A phenylalanine on a helix, with lysines close on either side, is the landmark of the site addressed here on UPF0102 protein H5P28_12440 from Cerasicoccaceae. Next to it runs a strand whose backbone is available for hydrogen bonding. The binder is a 123-residue nanobody.

Target sequence: MMLEKLGLRAPSDRAGRGRFGERKAAAFLRKKGYRVLVRNWRAGHDELDLVCQEGEVLVFVEVRTRDESALVGGFHSVTEEKKTRLRRACRAYLKQLRKHPAHTRFDIVELRLGQRGDFALYHHPNVSLFNQT

Starting nanobody: QVQLVESGGGLVQAGGSLRLSCAASGATLPIDEWTWFRQAPGKEREFVAAVLTSSGSTTYLPSVKGRFTISRDNAKNTVYLQMSSLKPEDTAVYYCGGMIINLRGNPSLHNYWGQGTQVTVSS

Computed backbone of the complex, before any changes:
Amino acid sequence: MMLEKLGLRAPSDRAGRGRFGERKAAAFLRKKGYRVLVRNWRAGHDELDLVCQEGEVLVFVEVRTRDESALVGGFHSVTEEKKTRLRRACRAYLKQLRKHPAHTRFDIVELRLGQRGDFALYHHPNVSLFNQT
Amino acid sequence: QVQLVESGGGLVQAGGSLRLSCAASGATLPIDEWTWFRQAPGKEREFVAAVLTSSGSTTYLPSVKGRFTISRDNAKNTVYLQMSSLKPEDTAVYYCGGMIINLRGNPSLHNYWGQGTQVTVSS
């Protein structure tokens, strides 16, 4: 485990905040009984934050940071453009698997930053990604 | 409310030793991961060591590996950092971090930091 790479600095930019959130999301999901198969998977222009296994279900996880200074709404939604890229990335990951999973699912882990590096995580299982209608 | 309190800092000559402690109070659940970070004047905060309470697995900053030992006492909800062969470059404010994963009710993860303890290593 590369803790110093993923946790070496307080979040000081968006890329650093993303990697910090992914590390903590992985720890959170492991405690919930998920097996984390890969973090930060990349193939060409396709990216997946986490890919996990929960029983017979292969779970794709997007980690999102919520800006606590936001006034209205209080969270960010995944855009249709991002959803299209995520679907492509999920298909690319599935294509390279030797064994087809019985089920797939898409989850969101939301990170809410507090002061002085304090934070909380919330898990939103089974978010609609594969149902395009 | 969870509070982390560090202690054991101070002034020590190069080559000397110190033992830092950090106790969690107000927690109804055990800490799942303890961390130590440090911040020297004019520098960014730097990871030093971590321990998982369930497995006892540890990770160290390469420059302190072999000189520092992280350990914990789960019954006292306390983490320690034994520092040996101290060097002037180890001079910093040392911060304790604690992560709690709560699976009861609506599951959440919370990460807390202490206020820090000063370690000064004179040449």
């Amino acid at each position: 485990m590369m803790l110093e790479k993923l946790g070496l600095r307080a979040p000081s930019d968006r890329a650093g905040r993303g990697r910090f959130g992914e590390r903590k999301a992985a720890a959170f999901l492991r405690k919930k009984g998920y097996r984390v198969l890969v973090r930060n998977w990349r193939a060409g222009h396709d990216e997946l934050d986490l890919v996990c296994q929960e029983g017979e279900v292969l779970v794709f996880v997007e980690v999102r940071t919520r800006d606590e200074s936001a006034l209205v709404g209080g969270f960010h939604s995944v855009t249709e453009e991002k959803k299209t890229r995520l679907r492509r990335a999920c298909r690319a990951y599935l294509k390279q698997l030797r064994k087809h999973p019985a089920h797939t699912r898409f989850d969101i882990v939301e990170l809410r930053l507090g002061q002085r590096g304090d934070f909380a995580l919330y898990h939103h299982p089974n978010v609609s990604l594969f149902n395009q209608t | 409310q969870v509070q982390l309190v560090e202690s054991g800092g101070g002034l020590v000559q190069a080559g000397g030793s110190l033992r830092l402690s950090c106790a969690a109070s107000g927690a109804t659940l055990p800490i799942d991961e303890w961390t130590w970070f440090r911040q020297a004047p004019g520098k960014e905060r730097e990871f030093v060591a971590a321990v998982l309470t369930s497995s006892g697995s540890t990770t160290y900053l390469p420059s302190v590996k072999g000189r520092f030992t992280i350990s914990r006492d789960n019954a006292k909800n306390t983490v320690y950092l034994q520092m040996s062969s101290l060097k002037p470059e180890d001079t910093a404010v040392y911060y304790c971090g604690g992560m709690i994963i709560n699976l009861r009710g609506n599951p959440s993860l919370h990460n807390y930091w202490g206020q820090g303890t000063q370690v000064t290593v004179s040449s």

Numbering is sequential along each chain and follows no antibody scheme. Every structure here, and every verdict on whether an edit helps or hurts binding, is computed rather than measured.

At the start, the nanobody's CDR3 loop supplies most of the interface. Its Ile101, Pro107 and Leu109 gather around that phenylalanine, target Phe28, while the backbones of its Leu109 and Asn111 pair with target Leu121 and Phe119. Each design is made from the best so far, the incumbent, and compared with it. All edits are in the nanobody.

The first design combines Glu33Ser, Thr59Leu and Ile101Val. Glu33 in CDR1 grazes target Leu3 and Lys24, Thr59 in CDR2 rests on target Leu3, and Ile101 lies against target Phe28 and Lys31. The modeled complex suggests that these edits loosen binding. Leu59 adds target Glu4, but Val101 lets go of target Phe28, and binder Asp32 loses its salt bridge to target Lys31. Such losses may outweigh the new contacts.

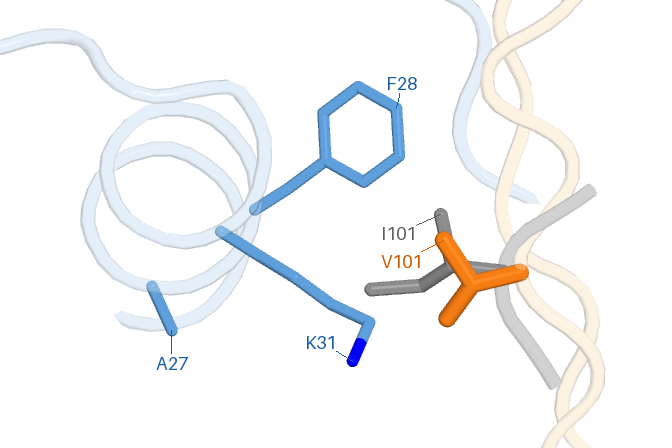
Ile101Val beside target Ala27, Phe28 and Lys31, with the old side chain gray, the new one orange and target residues blue. Only one of the repeated predictions is pictured each time, with dashes for its possible hydrogen bonds; some don't hold up in repeat predictions, and the text doesn't count them.

Next come Glu33Asp, His110Phe and Asn111Gly. In CDR3, His110 sits on target Ala120 and Asn111 on target Phe119. The prediction is a loss in affinity. Asp33 replaces binder Asp32 as the partner of target Lys31, and Phe110 reaches target Tyr122. Gly111 keeps the backbone hydrogen bond but has no side chain to lay against target Phe119, a possible cost.

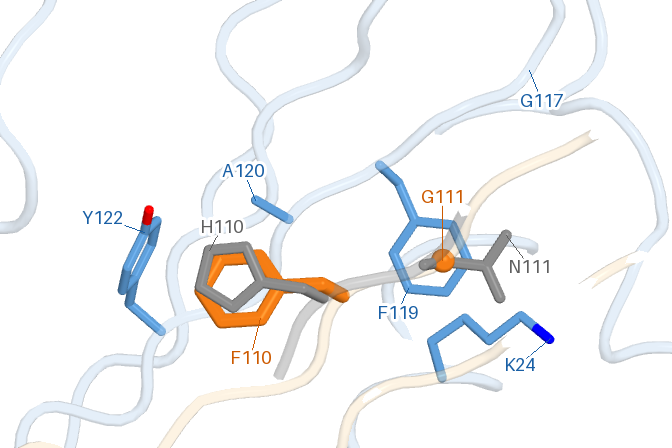
His110Phe and Asn111Gly with target Phe119, Ala120 and Tyr122.

Ile100Leu and Ser108Ala alter a CDR3 residue with no lasting contact and another that leans on target Tyr122. The pair is predicted to be very harmful to binding. No reliable bound arrangement emerges, and the earlier contacts do not explain why such modest edits cost so much.

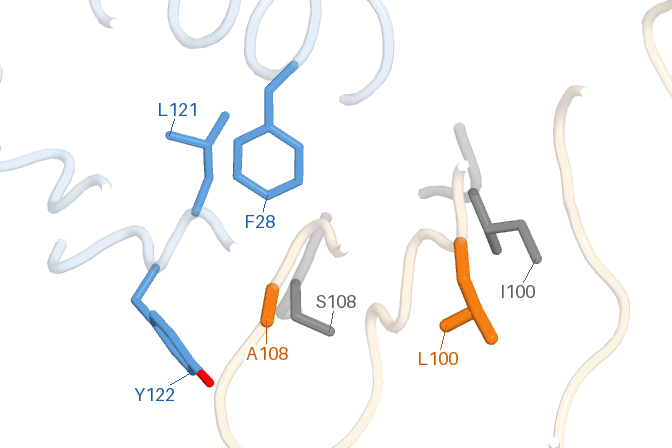
Ser108Ala and Ile100Leu with target Phe28, Leu121 and Tyr122.

Ile101Leu, Asn111Val and Tyr112Gly change the residue facing target Phe28 and Lys31, the partner of target Phe119, and a tyrosine that brushes target Asp118. They yield a binder expected to grip far less firmly. It cannot be placed on the target with confidence, perhaps because the helix and strand contacts are disturbed together.

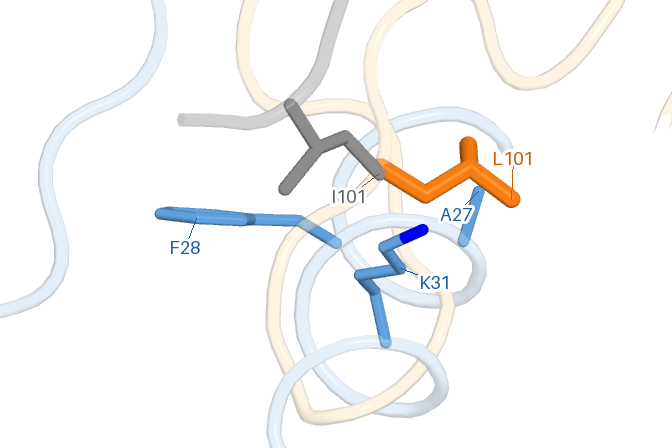
Ile101Leu, laid onto the incumbent's pose, near target Ala27, Phe28 and Lys31.

Pro107Ala comes with Leu109Ile. Pro107 touches target Phe28 and Lys32, and Leu109 nestles among target Phe28, Phe119 and Leu121. Modeling suggests much looser binding, with no trustworthy complex to inspect. Alanine lacks proline's hold on the backbone, and isoleucine branches closer to the backbone than leucine does, so either could spoil the loop's fit.

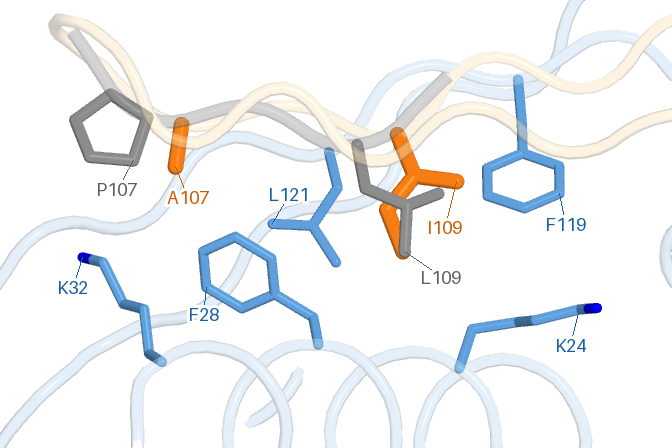
Leu109Ile and Pro107Ala among target Phe28, Lys32, Phe119 and Leu121.

Leu103Arg and Pro107Asn put polar side chains where Leu103 meets target Lys31 and Lys32 and Pro107 meets target Phe28 and Lys32. The computed result is a large loss in affinity. The new contacts are uncertain, but arginine may be repelled by the lysines, and asparagine may leave the loop too flexible.

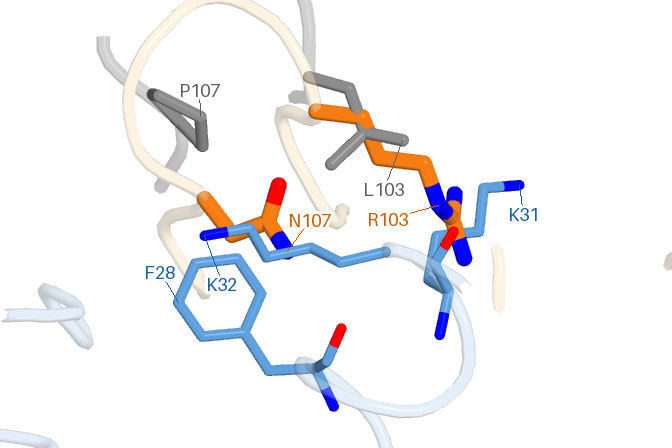
Pro107Asn and Leu103Arg, laid onto the incumbent's pose, by target Phe28, Lys31 and Lys32.

Glu33Leu, Ile101Leu and His110Phe replace a light contact with target Leu3 and Lys24, the packing against target Phe28 and Lys31, and the contact with target Ala120. For predicted binding, the set is very damaging, and no dependable pose results. Ile101Leu has now appeared in two poor designs, so side-chain shape may matter there, although other edits accompany it each time.

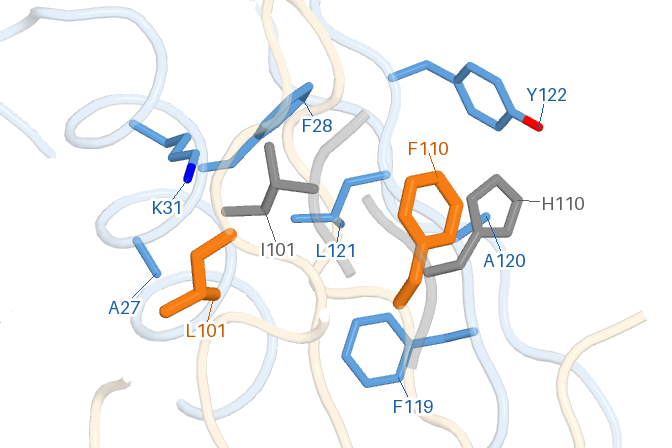
Ile101Leu and His110Phe, laid onto the incumbent's pose, with target Phe28, Lys31, Ala120 and Tyr122.

Another design joins Leu52Met, Ser108Ala and Leu109Glu. Leu52 in CDR2 skims target Met1, Ser108 contacts target Tyr122, and Leu109 spans target Phe28, Phe119 and Leu121. This binder is expected to hold on far more weakly, and its position is unresolved. Burying a carboxylate among nonpolar side chains is usually costly, which makes Leu109Glu a plausible but unproven cause.

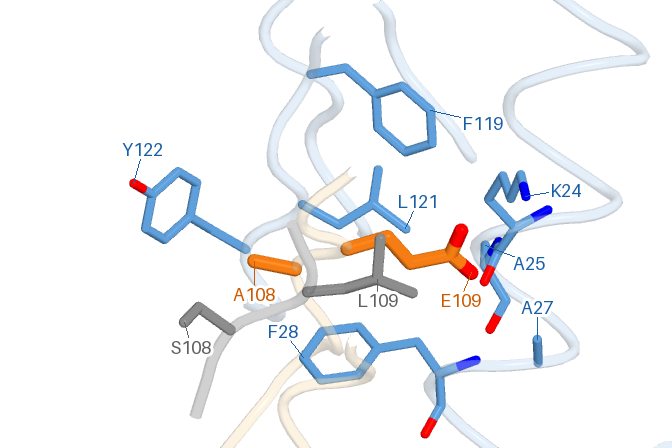
Leu109Glu and Ser108Ala, laid onto the incumbent's pose, with target Phe28, Phe119, Leu121 and Tyr122.

Met99Glu and Asn111Phe lie toward opposite ends of CDR3, where Met99 only just reaches target Lys24 and Asn111 pairs with target Phe119. The modeled complex suggests tighter binding, and this design becomes the incumbent. Glu99 forms salt bridges with target Lys24 and Lys31. Phe111 keeps the backbone bond and sets its ring against target Phe20, Lys24 and Phe119. Elsewhere, binder Glu33 takes over the Asp32 salt bridge, and binder Pro107 trades its contact with target Phe28 for a backbone bond to target His123. Charge pairing and fuller aromatic packing could both contribute.

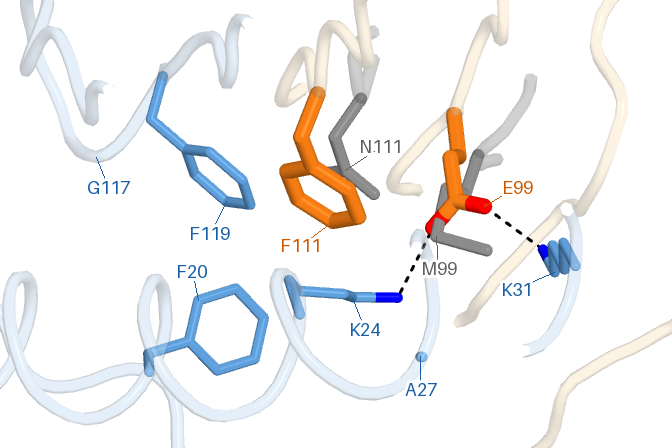
Asn111Phe and Met99Glu with target Phe20, Lys24, Lys31 and Phe119.

On this background come Ile101Ser, Leu109Lys and Phe111Val. Ile101 now touches target Lys31, while Leu109 and Phe111 between them cover target Phe20, Phe28, Phe119 and Leu121. Computed affinity falls steeply, and no convincing complex forms. All three edits shrink a nonpolar side chain or make it polar, which probably suits this greasy patch poorly.

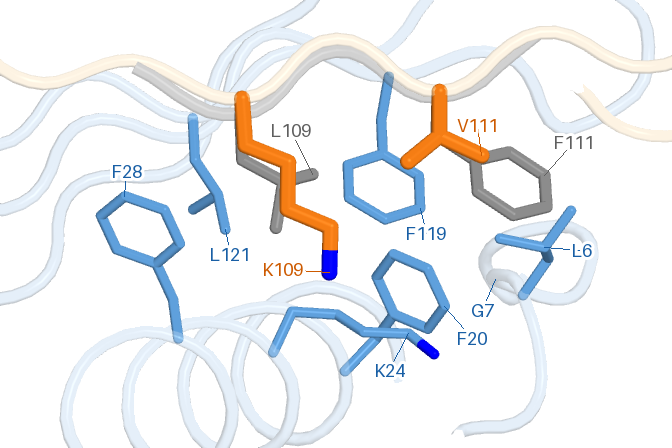
Leu109Lys and Phe111Val with target Phe20, Phe28, Phe119 and Leu121.

Ser108Gly, Phe111Tyr and Tyr112Asp change residues lying along target Tyr122, Phe119 and Asp118, respectively. The combination is predicted to be severely harmful, leaving the bound geometry in doubt. Glycine may slacken the loop, the tyrosine hydroxyl may not fit, and Asp112 may be repelled by target Asp118.

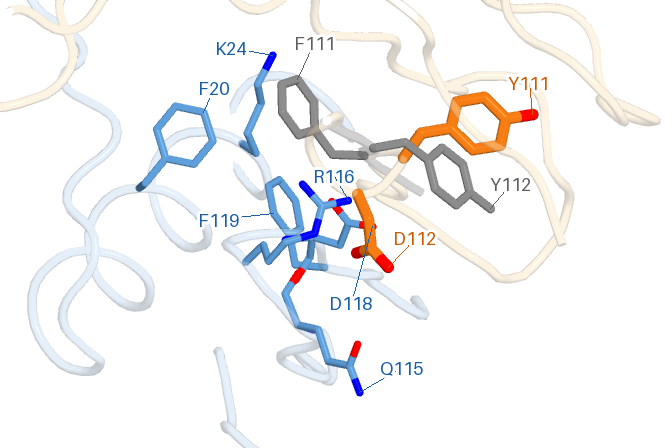
Phe111Tyr and Tyr112Asp, laid onto the incumbent's pose, with target Phe20, Lys24, Asp118 and Phe119.

Ala50Leu enlarges a CDR2 residue that grazes target Lys5, and Leu103Val shortens one resting on target Lys32. They yield a binder expected to grip less firmly than the incumbent. Neither new side chain keeps a stable contact, so valine may be too short to reach the helix, while the bulk at position 50 appears to buy nothing.

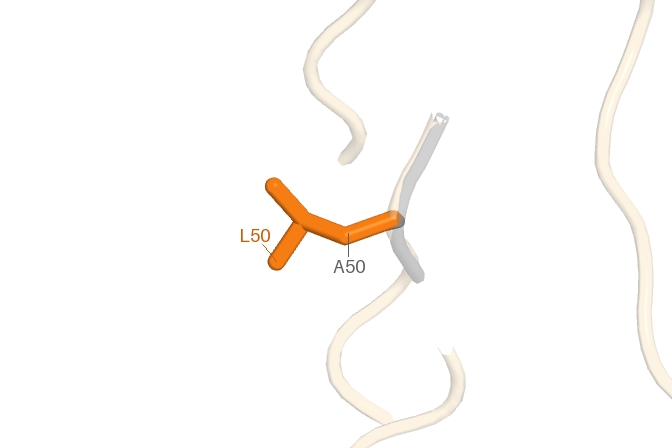
Ala50Leu, with the old binder laid onto the new pose and no target residue close enough to draw.

Pro107Glu, His110Arg and Phe111Leu follow. Pro107 contacts target Lys32 and His123, His110 contacts target Ala120, and Phe111 contacts target Phe20, Lys24 and Phe119. The calculation points to much looser binding and offers no credible pose. Losing the proline's rigidity or the phenyl ring's broad surface could be responsible, as could the arginine.

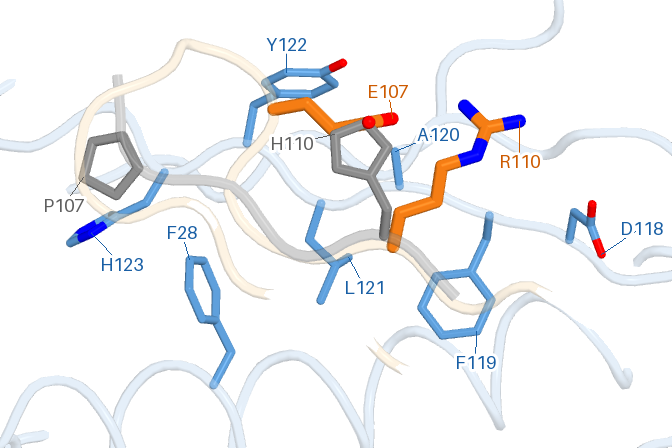
Pro107Glu and His110Arg, laid onto the incumbent's pose, with target Phe28, Ala120 and His123.

Pro107Leu and Ser108Thr enlarge neighbors that meet target Lys32, His123 and Tyr122. The variant shows a large predicted loss in affinity, with no settled placement on the target. Designs with alanine, asparagine, glutamate or leucine at position 107 have all fared badly. This suggests that proline helps shape the loop, though it is never edited alone.

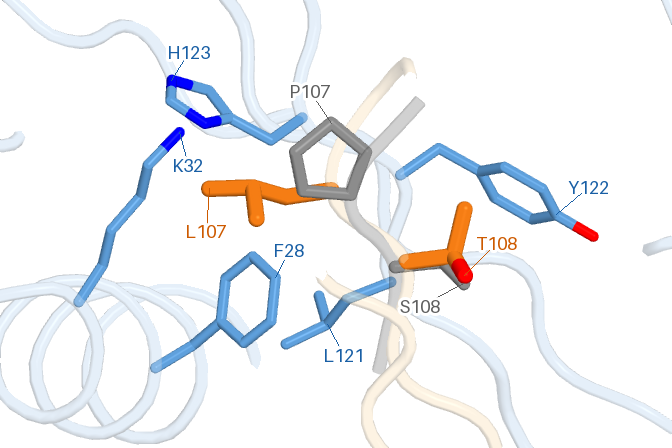
Pro107Leu and Ser108Thr with target Phe28, Lys32, Tyr122 and His123.

Asn102Thr and Arg104Ser alter CDR3 residues without lasting contacts, and Ser108Ala alters the one on target Tyr122. For modeled binding, the set is beneficial, and all three edits carry forward. Ala108 stays on the tyrosine, Thr102 brushes target Phe28, and Ser104 remains free. Binder Trp113 gains target Phe20, although the Glu33 salt bridge and the Pro107 backbone bond are among the contacts that lapse. A methyl group may suit the tyrosine ring, and shedding an arginine may help near a lysine-rich helix. Ser108Ala also appears in two earlier, much poorer designs, so an edit should not be judged by its company.

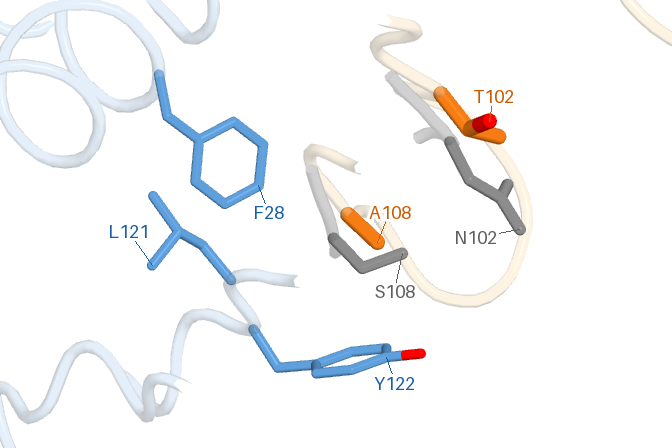
Ser108Ala and Asn102Thr with target Phe28, Leu121 and Tyr122.

Trp34Phe in CDR1 joins Leu52Gln and Thr53Ser in CDR2, all at positions with no persistent target contact in the incumbent. The resulting binder is predicted to grip more firmly and becomes the incumbent. The new residues make no steady contacts either, and binder Trp113 loses target Phe20, so the contacts do not explain the gain. An indirect effect on loop shape is possible.

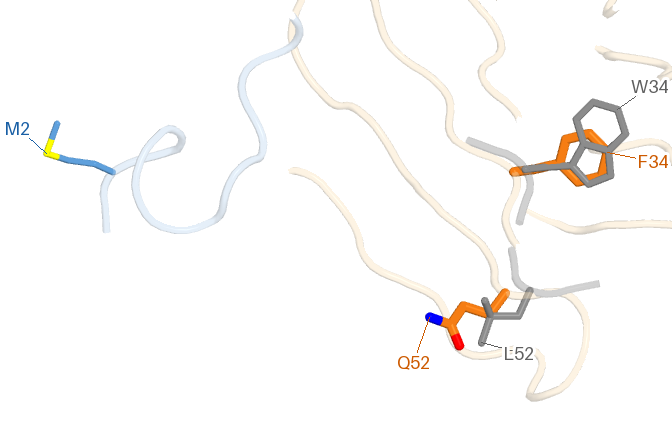
Leu52Gln and Trp34Phe with target Met2.

Ser53Thr and Ala108Ser restore two starting residues, one out of contact and the other facing target Tyr122. The modeled complex suggests that this loosens binding. Thr53 has no steady partner and Ser108 still meets the tyrosine, but binder Asn106 slips off that ring while Pro107 regains target Lys32. This fits a preference for alanine at 108, serine at 53, or both.

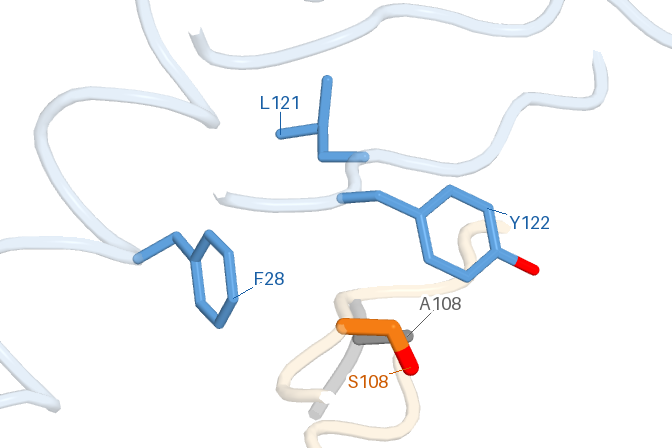
Ala108Ser with target Phe28, Leu121 and Tyr122.

Leu103Lys, Asn106Gly and His110Arg replace residues resting on target Lys31, Tyr122 and Ala120, respectively. Predicted affinity drops sharply, and the incumbent stays. The nanobody shifts on the target: Arg110 keeps its partner, but Lys103 has none and Gly106 hardly reaches the tyrosine. Binder Ile101 and Ala108 lose their packing, although Glu99 and Pro107 gain contacts. Added positive charge near the target's lysines, or a floppier loop, may drive the shift.

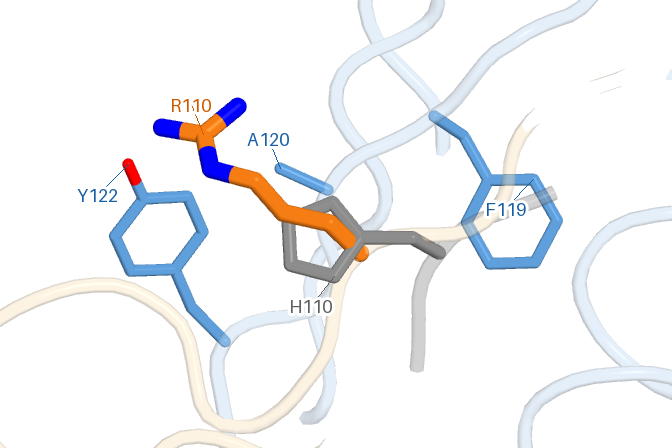
His110Arg with target Phe119, Ala120 and Tyr122.

The best design overall carries Trp34Phe, Leu52Gln, Thr53Ser, Met99Glu, Asn102Thr, Arg104Ser, Ser108Ala and Asn111Phe. It is predicted to bind far better than the starting nanobody, and its interface is modeled with confidence.

Final nanobody: QVQLVESGGGLVQAGGSLRLSCAASGATLPIDEFTWFRQAPGKEREFVAAVQSSSGSTTYLPSVKGRFTISRDNAKNTVYLQMSSLKPEDTAVYYCGGEIITLSGNPALHFYWGQGTQVTVSS

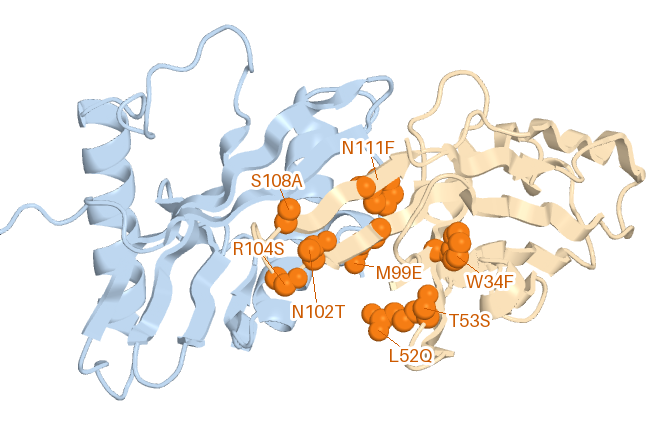
The whole final complex, with the target pale blue, the binder pale orange and side chains that differ from the start as orange spheres.

For this target, the predictions favor a CDR3 that pairs its backbone with the target strand and fills the space between strand and helix with nonpolar side chains. Binder Leu109 and Phe111 do both jobs, bonding to target Leu121 and Phe119 while covering target Phe28 and Phe20. Around them, the favored binder keeps Ile101 and Leu103 against the helix, proline at 107, and Asn106 and a small Ala108 against target Tyr122. Its His110, Tyr112 and Trp113 follow target Ala120, Asp118 and Gly117.

The predictions also favor acidic partners for the helix lysines, with binder Glu33 and Glu99 both bridging to target Lys24 in the final model. The framework contributes as well: binder Glu44 pairs with target Arg9, and binder Arg45 and Phe47 make backbone bonds to target Ala10 and Leu8.

The disfavored designs put charge at binder position 109 or positive charge at 103 or 110, or replace Ile101, Pro107, Leu109, Phe111 or Tyr112, in several cases with a close chemical relative. Because every design changes several residues at once, these are inferred preferences, strongest where different combinations point the same way.